# Mutating a minibinder against a staphylococcal DUF3168 protein

The target was a DUF3168 domain-containing protein from Staphylococcus pseudintermedius.

Target sequence: MLSPQLQIYNYVFKKLQGYGASVIGVKDIKRTIPYPFYMVQRSQNTKSHETLDMYSGNISLMIHLYSLADDELKHDKYLRIADKIVSSPFNLDGYQVVTLSVDFKTLIDNTTNACLLHSVLTVEFKVY

Starting minibinder: DARIARIVSRFEELISQGNPRAALRYLRRQLRIAARRGDSPEIVHRLQQLRLYAITLLFRRNQ

Structure prediction before any mutation:
Amino acid sequence: MLSPQLQIYNYVFKKLQGYGASVIGVKDIKRTIPYPFYMVQRSQNTKSHETLDMYSGNISLMIHLYSLADDELKHDKYLRIADKIVSSPFNLDGYQVVTLSVDFKTLIDNTTNACLLHSVLTVEFKVY
Amino acid sequence: DARIARIVSRFEELISQGNPRAALRYLRRQLRIAARRGDSPEIVHRLQQLRLYAITLLFRRNQ
């Protein structure tokens, strides 16, 4: 039985893959990935977990989206897709989950010869 | 490319030491050097993505 933290991560990662943008985890640094792409960041607070008998807690997930800055329409499309995925109901094995909040932040990254849009979705789930 | 391989190795070393801030500073320096050298777009793109990886690791939930 996988932890609810890992089940949420796996679900979101897999759902994002269905829409044409690349999806990577934070450990996939060995390959060059074309823009736009998502990077899904697992919660660092997986230290508290339970057996299948009982669980109650909050779990956070961050989704990063990187696009070239001149691709604003495509960036918005993929941002909305990520929002729909995390906001829609889904099931876990052995747990119930409810999305509590989705927070959006968009930054412009222009520190080199490429200008990028960088959005972060910070998602809070309640797990039972 | 031996130079890029050394950069990646140093970056990974800094990450493994738990120091993504130092890794970010290192990649920013390497990107500046790459620009002055006129490195190919492929090399610059590779270095950019290492920088983004460090930025992601530094991003915090309540910031």

Every structure and outcome described here was predicted by computation, and none was measured.

Round 1. L50I/R51T was inferior to the starting design by the score. In the binder's third helix, L50 had rested against target I29, while R51 had formed a salt bridge with target D109 and a hydrogen bond to T111. The variant could not be placed reliably on the target. Threonine is too short and neutral to replace that bridge, a plausible cost, though isoleucine may also have fitted poorly.

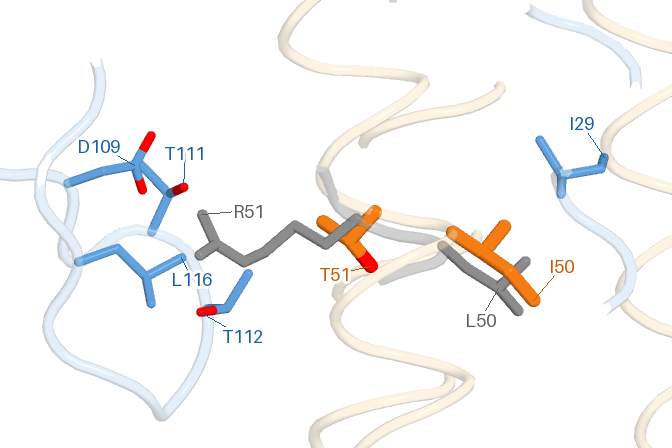
L50I/R51T near target I29, D109 and T111, with old side chains in gray, new ones in orange and target residues in blue. The close-ups each come from a single predicted structure, whose polar contacts are dashed; some don't hold up in repeat predictions, and the text doesn't count them.

Round 2. L31S/T56V also scored as inferior, with no dependable pose. Binder L31, in the second helix, had touched target T112. Binder T56, in the third, had lain against target M39 and H64 and hydrogen-bonded to Y66. Serine gives up hydrophobic bulk and valine gives up a hydroxyl, so either could have mattered.

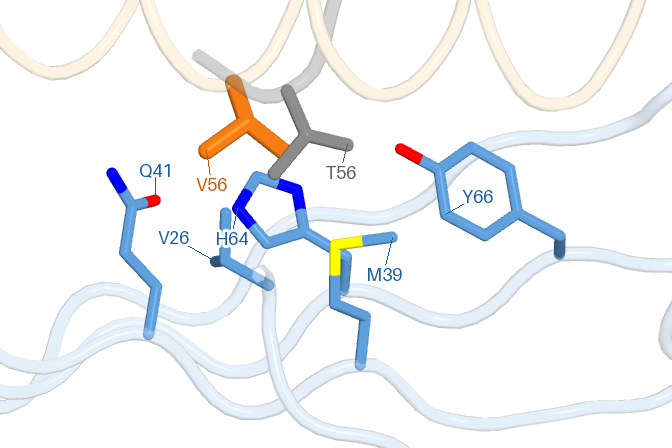
T56V beside target M39, Q41, H64 and Y66.

Round 3. By the score, R51V/F59R was inferior, and its placement was uncertain. Binder F59, in the tail after the third helix, had covered target M62, H64, H118 and V120. Arginine probably suited that largely uncharged patch poorly, but the bridge from binder R51 to target D109 was removed at the same time.

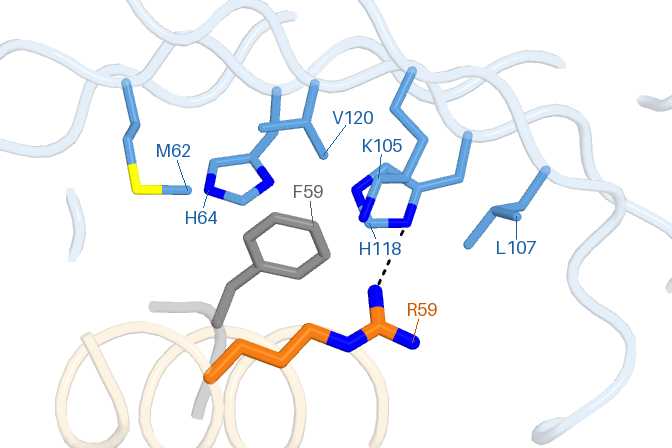
F59R among target M62, H64, H118 and V120.

Round 4. Q48R/R60Q came out inferior, without a settled binding mode. Binder Q48, in the third helix, had hydrogen-bonded to target T112 and leaned against it, whereas R60 in the tail had only grazed target M62. That makes a long, charged residue at 48 the likelier problem, although the pair was not separated.

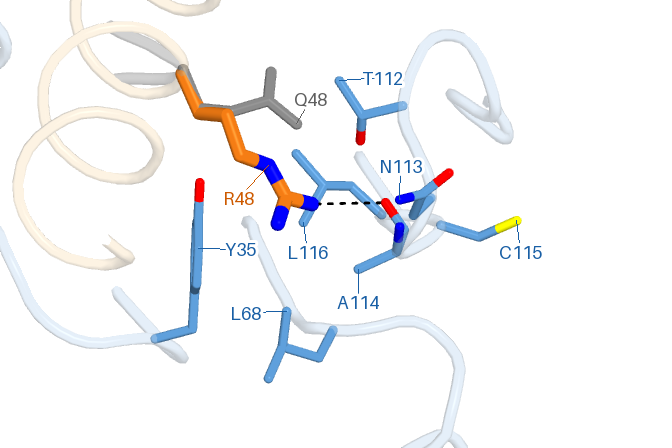
Q48R near target Y35, T112 and L116.

Round 5. E12D was about level with the starting design by the score and was not kept. In the binder's first helix, E12 had touched target I29; the shorter aspartate instead formed a salt bridge with target K30. Binder R46 also engaged K30, while binder Y53 traded target K27 for M39. These rearrangements brought no net benefit.

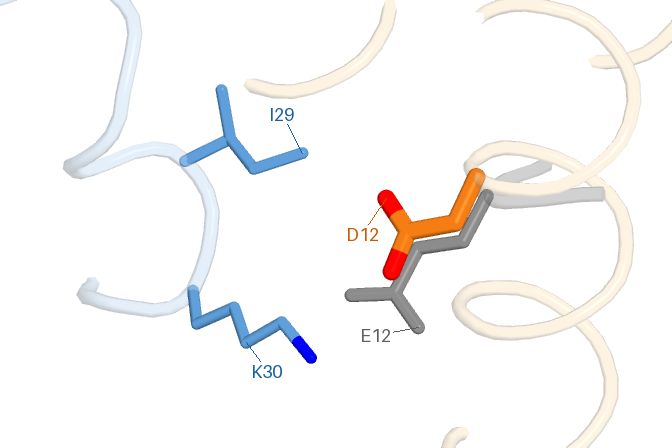
E12D beside target I29 and K30.

Round 6. F59H proved inferior by the score. Histidine kept a ring where binder F59 had met target M62, H64, H118 and V120, yet no convincing complex emerged. Because it is smaller and more polar than phenylalanine, the result suggests that this patch needs a broad hydrophobic surface.

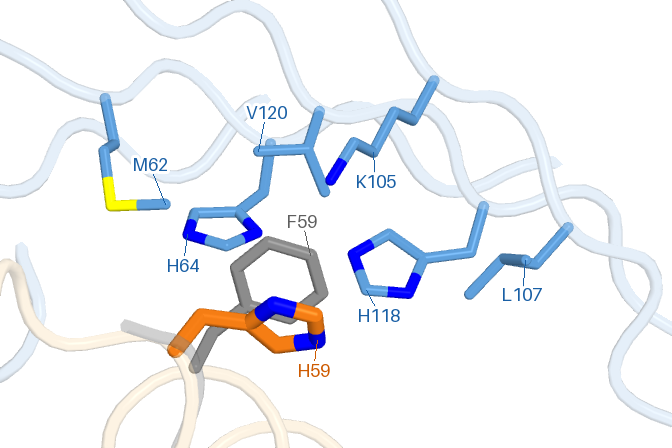
F59H among target M62, H64, H118 and V120.

Round 7. The score rated Q48L inferior, and the binder's position was unresolved. Leucine cannot make the side-chain hydrogen bond that binder Q48 had made to target T112. Together with the arginine variant, this pointed toward a neutral, polar side chain at 48.

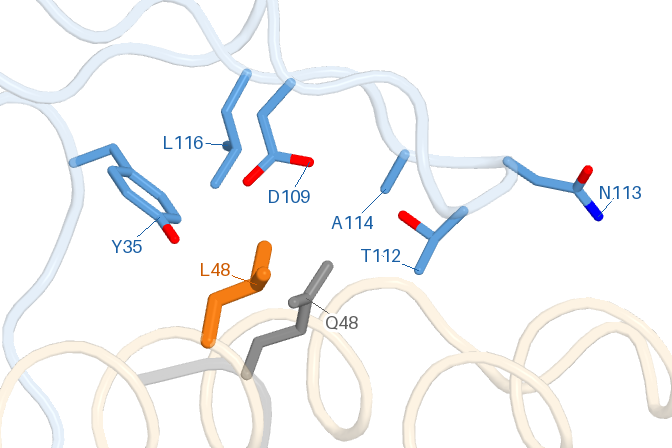
Q48L near target Y35, T112 and L116.

Round 8. L57K was inferior as well and gave no trustworthy pose. Binder L57, late in the third helix, had sat against target V26. A charged lysine is presumably a poor neighbor for that hydrophobic side chain.

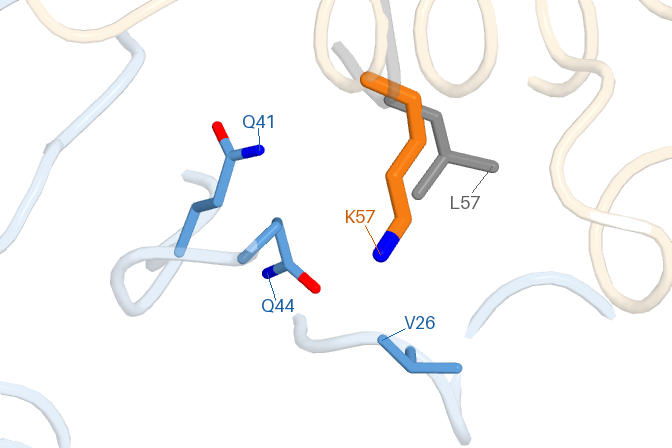
L57K near target V26, Q41 and Q44.

Round 9. Q49M/L52K earned an inferior score, with no reliable placement. In the third helix, binder Q49 had touched target T32 and I33 and hydrogen-bonded to the I33 backbone. Binder L52 had nestled among target Y35, Y66 and L116. Putting a charge into that hydrophobic cluster was probably costly, though methionine may have contributed.

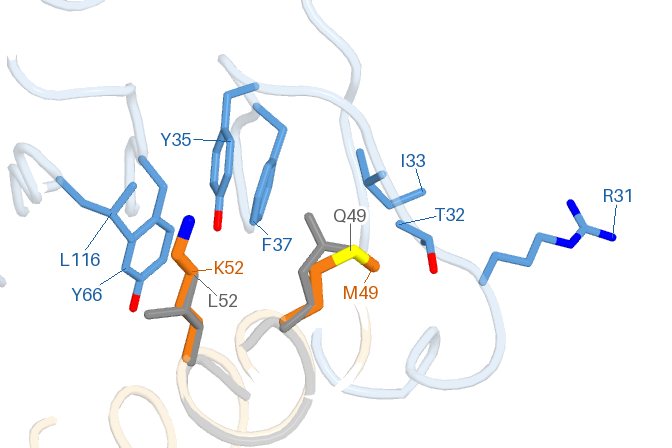
Q49M/L52K laid onto the earlier design's pose, near target T32, I33, Y35, Y66 and L116.

Round 10. L57F was inferior by the score, again without a credible pose. Phenylalanine preserved the hydrophobic character that binder L57 had offered target V26, but added a large, rigid ring. With lysine also unfavorable, size and shape seemed to matter here along with polarity.

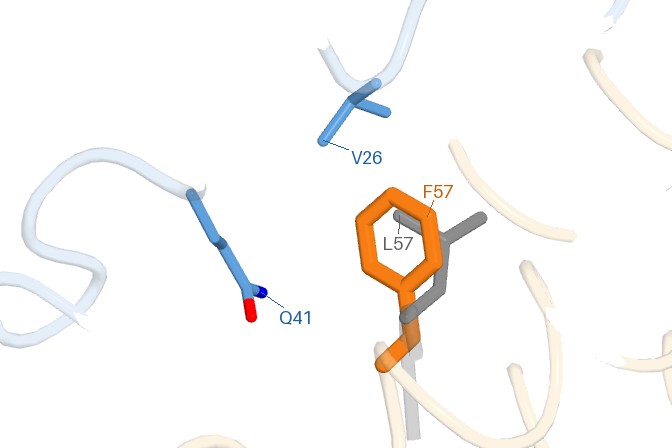
L57F near target V26 and Q41.

Round 11. For L31F/Q63M, the score was inferior and the docking uncertain. Binder L31 had contacted target T112, while the terminal Q63 had merely brushed target K105. A ring at 31 might have disturbed the interface or the binder's own packing, but these sparse contacts do not settle the cause.

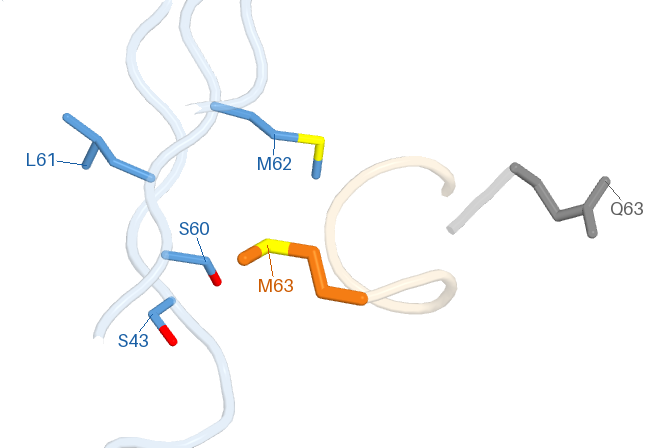
Q63M laid onto the earlier design's pose, near target S43, S60 and M62.

Round 12. Q49A was inferior by the score, and no stable arrangement was predicted. Alanine removed most of the side chain with which binder Q49 had reached target T32 and I33. A lone methyl group probably supplied too little contact to compensate.

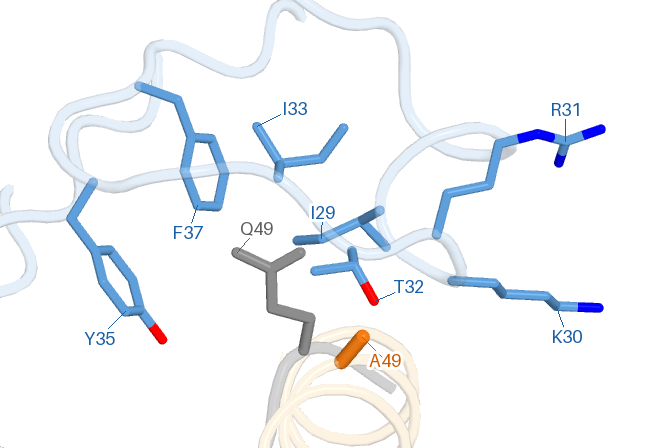
Q49A near target T32, I33 and F37.

Round 13. H45Y/R46W scored as inferior and left the pose in doubt. In the third helix, binder H45 had touched target T32 and Y35 and hydrogen-bonded to the I33 backbone, while R46 had skimmed target K30 and T32. Bulky aromatics side by side may have crowded this target loop, though neither was tested alone.

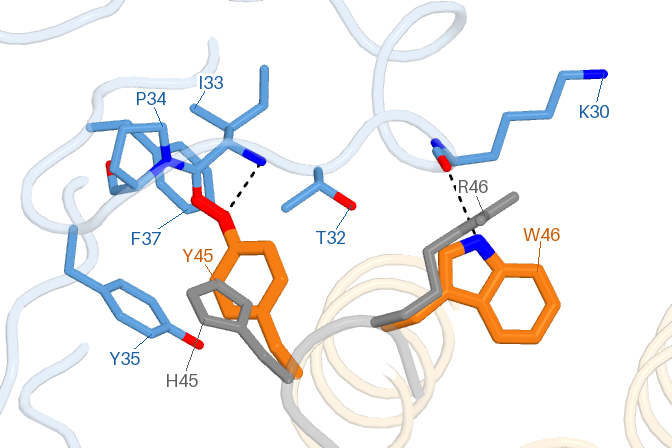
H45Y/R46W near target K30, T32, I33 and Y35.

Round 14. Q49V was far superior by the score and became the current lead. Binder residue 49 gave up target T32 and I33, including the backbone hydrogen bond, and settled against target F37. Binder R46 gained a hydrogen bond to the target K30 backbone. Binder Y53 picked up target M39 while losing K27 and its hydrogen bond to V26, and binder H45 left target T32. The R46 and Y53 gains had also appeared with E12D, so the fit against F37 is the more persuasive explanation. Valine seemingly offered compact hydrophobic bulk that alanine lacked and the longer methionine may not have matched.

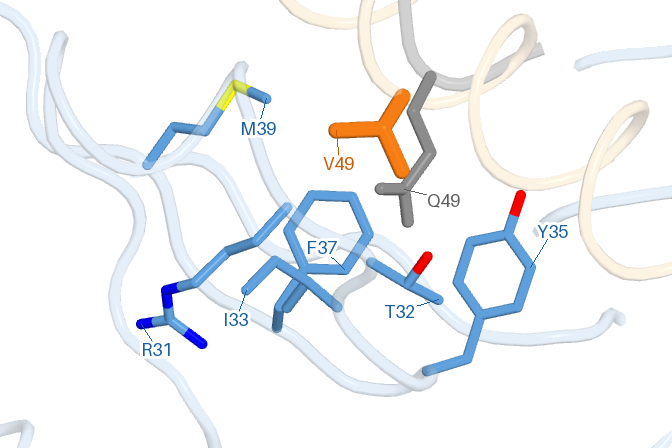
Q49V near target T32, I33 and F37.

Round 15. T56V/R61V was inferior to the current lead by the score. Binder V56 retained the backbone hydrogen bond to target Q41 and still touched M39, H64 and Y66, but could not hydrogen-bond to Y66. In the binder's tail, R61 had met target T122 and formed a salt bridge with E124; valine found no lasting partner. Binder V49 also lost target F37, and binder F59 lost M62. Either missing polar link could have unsettled the interface.

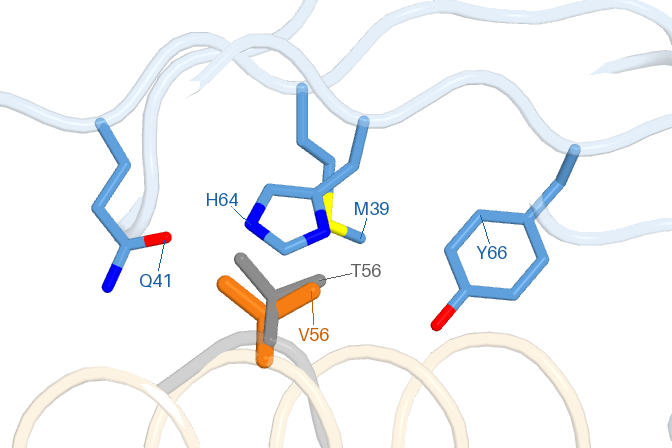
T56V beside target M39, Q41, H64 and Y66.

Round 16. A35S/R46Q roughly tied with the current lead by the score and was set aside. Binder position 35, in the second helix, had no persistent target contact either way. Binder R46 had hydrogen-bonded to the backbones of target I29 and K30 and lain along K30 and R31; glutamine kept only the bond to K30. That hydrogen bond may have mattered more than the charge.

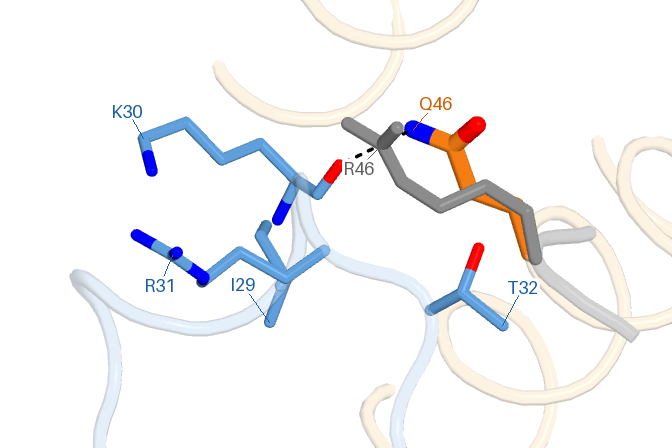
R46Q near target I29, K30 and R31.

Round 17. F59W/N62D was superior by the score and took over as the current lead. Binder W59 covered target M62, H64, H118 and V120, as phenylalanine had, and extended to L107. Binder residue 62, in the tail, had no consistent contact before or after. The larger ring is the likelier source of the gain, in keeping with the histidine and arginine results, but it was not tested separately.

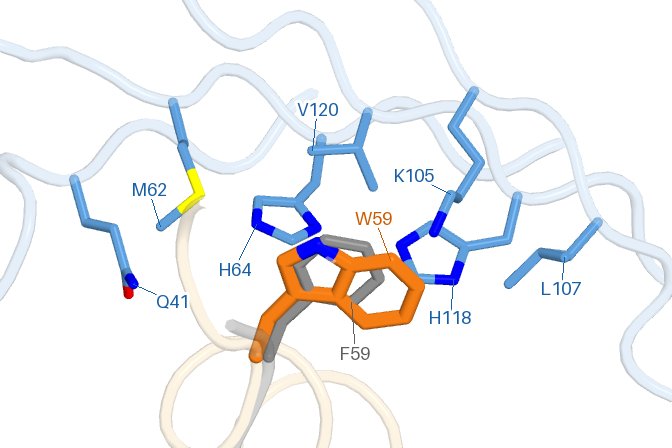
F59W among target M62, H64, L107, H118 and V120.

Round 18. T56V/R61V, now made on the W59 design, was again inferior by the score. Binder V56 stayed against target M39, Q41 and H64 but lacked the hydrogen bond to Y66. Binder R61 had here rested on target T122 without the salt bridge, and valine only grazed M62. Every T56V variant had now fared worse, which suggests a role for the hydroxyl, although each carried another mutation.

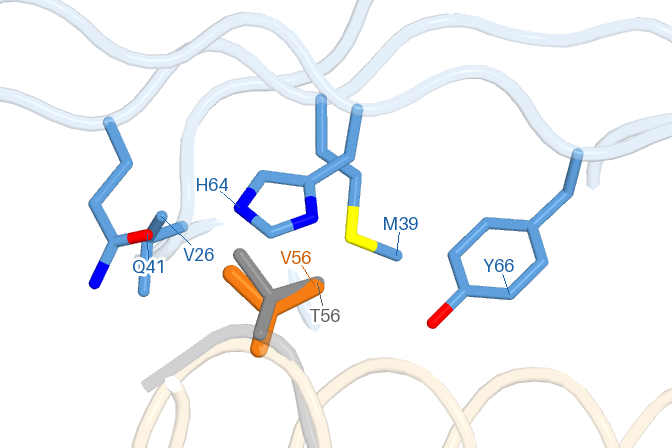
T56V beside target M39, Q41, H64 and Y66.

Round 19. The score found E12L/Q48N superior to the current lead, and both mutations were kept. Binder L12 maintained contact with target I29 while giving up the salt bridge that E12 had made with K30 in that lead. Binder Q48 had by then been hydrogen-bonded to target T111; the shorter asparagine bonded to Y35 and touched T112. Binder R51 took up T111 and binder V44 reached T112, while binder L52 lost target F37. Leucine plausibly suited I29, and asparagine preserved a neutral amide at 48, but their contributions could not be separated.

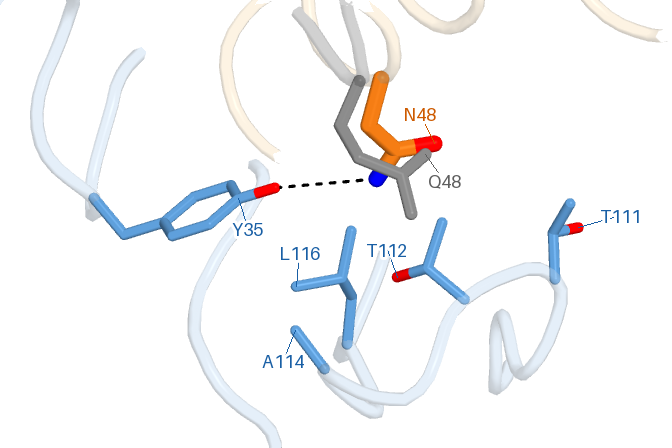
Q48N near target Y35, T111 and T112.

The best design overall carried E12L/Q48N/Q49V/F59W/N62D. It was far superior to the start by the score, and its interface was predicted with confidence.

Final minibinder: DARIARIVSRFLELISQGNPRAALRYLRRQLRIAARRGDSPEIVHRLNVLRLYAITLLWRRDQ

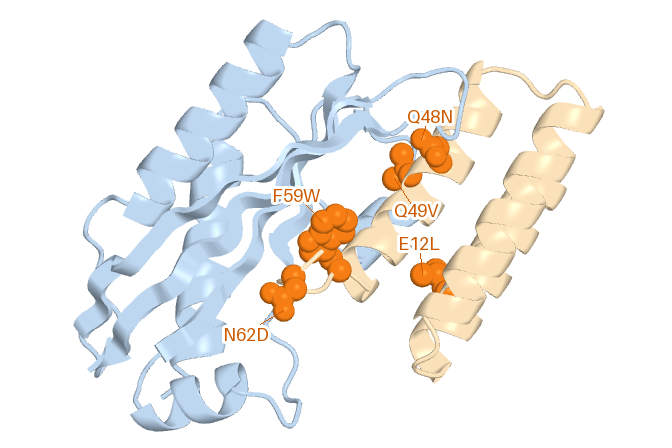
The final complex, with the target in pale blue, the binder in pale orange and side chains that differ from the start as orange spheres.

For this target, the predictions favor a binder that presents well-fitted hydrophobic groups from its third helix and tail. The clearest preference is for valine at binder 49, against target F37. A large hydrophobic ring at 59 suits the patch formed by target M62, H64, L107, H118 and V120. Binder L52 meets target Y66 and L116, binder Y53 meets target V26, I29 and M39, and binder F11, L12 and L50 gather around target I29.

The predictions also favor keeping particular polar links, though much of that evidence came from paired mutations. These are a neutral amide at binder 48 near target Y35 and T112, arginine at 51 for target D109, threonine at 56 for target Y66, and arginine at 61 near target T122 and E124. Binder H45 and a hydrogen-bond donor at 46 engage the target backbone at I33 and K30.

On the evidence of single mutations, the binder substitutions to avoid are alanine at 49, leucine at 48, histidine at 59, and lysine or phenylalanine in place of L57. Less certainly, the predictions disfavor positive charge at 48, 52 or 59, bulky aromatics at 45 and 46, and replacing L31.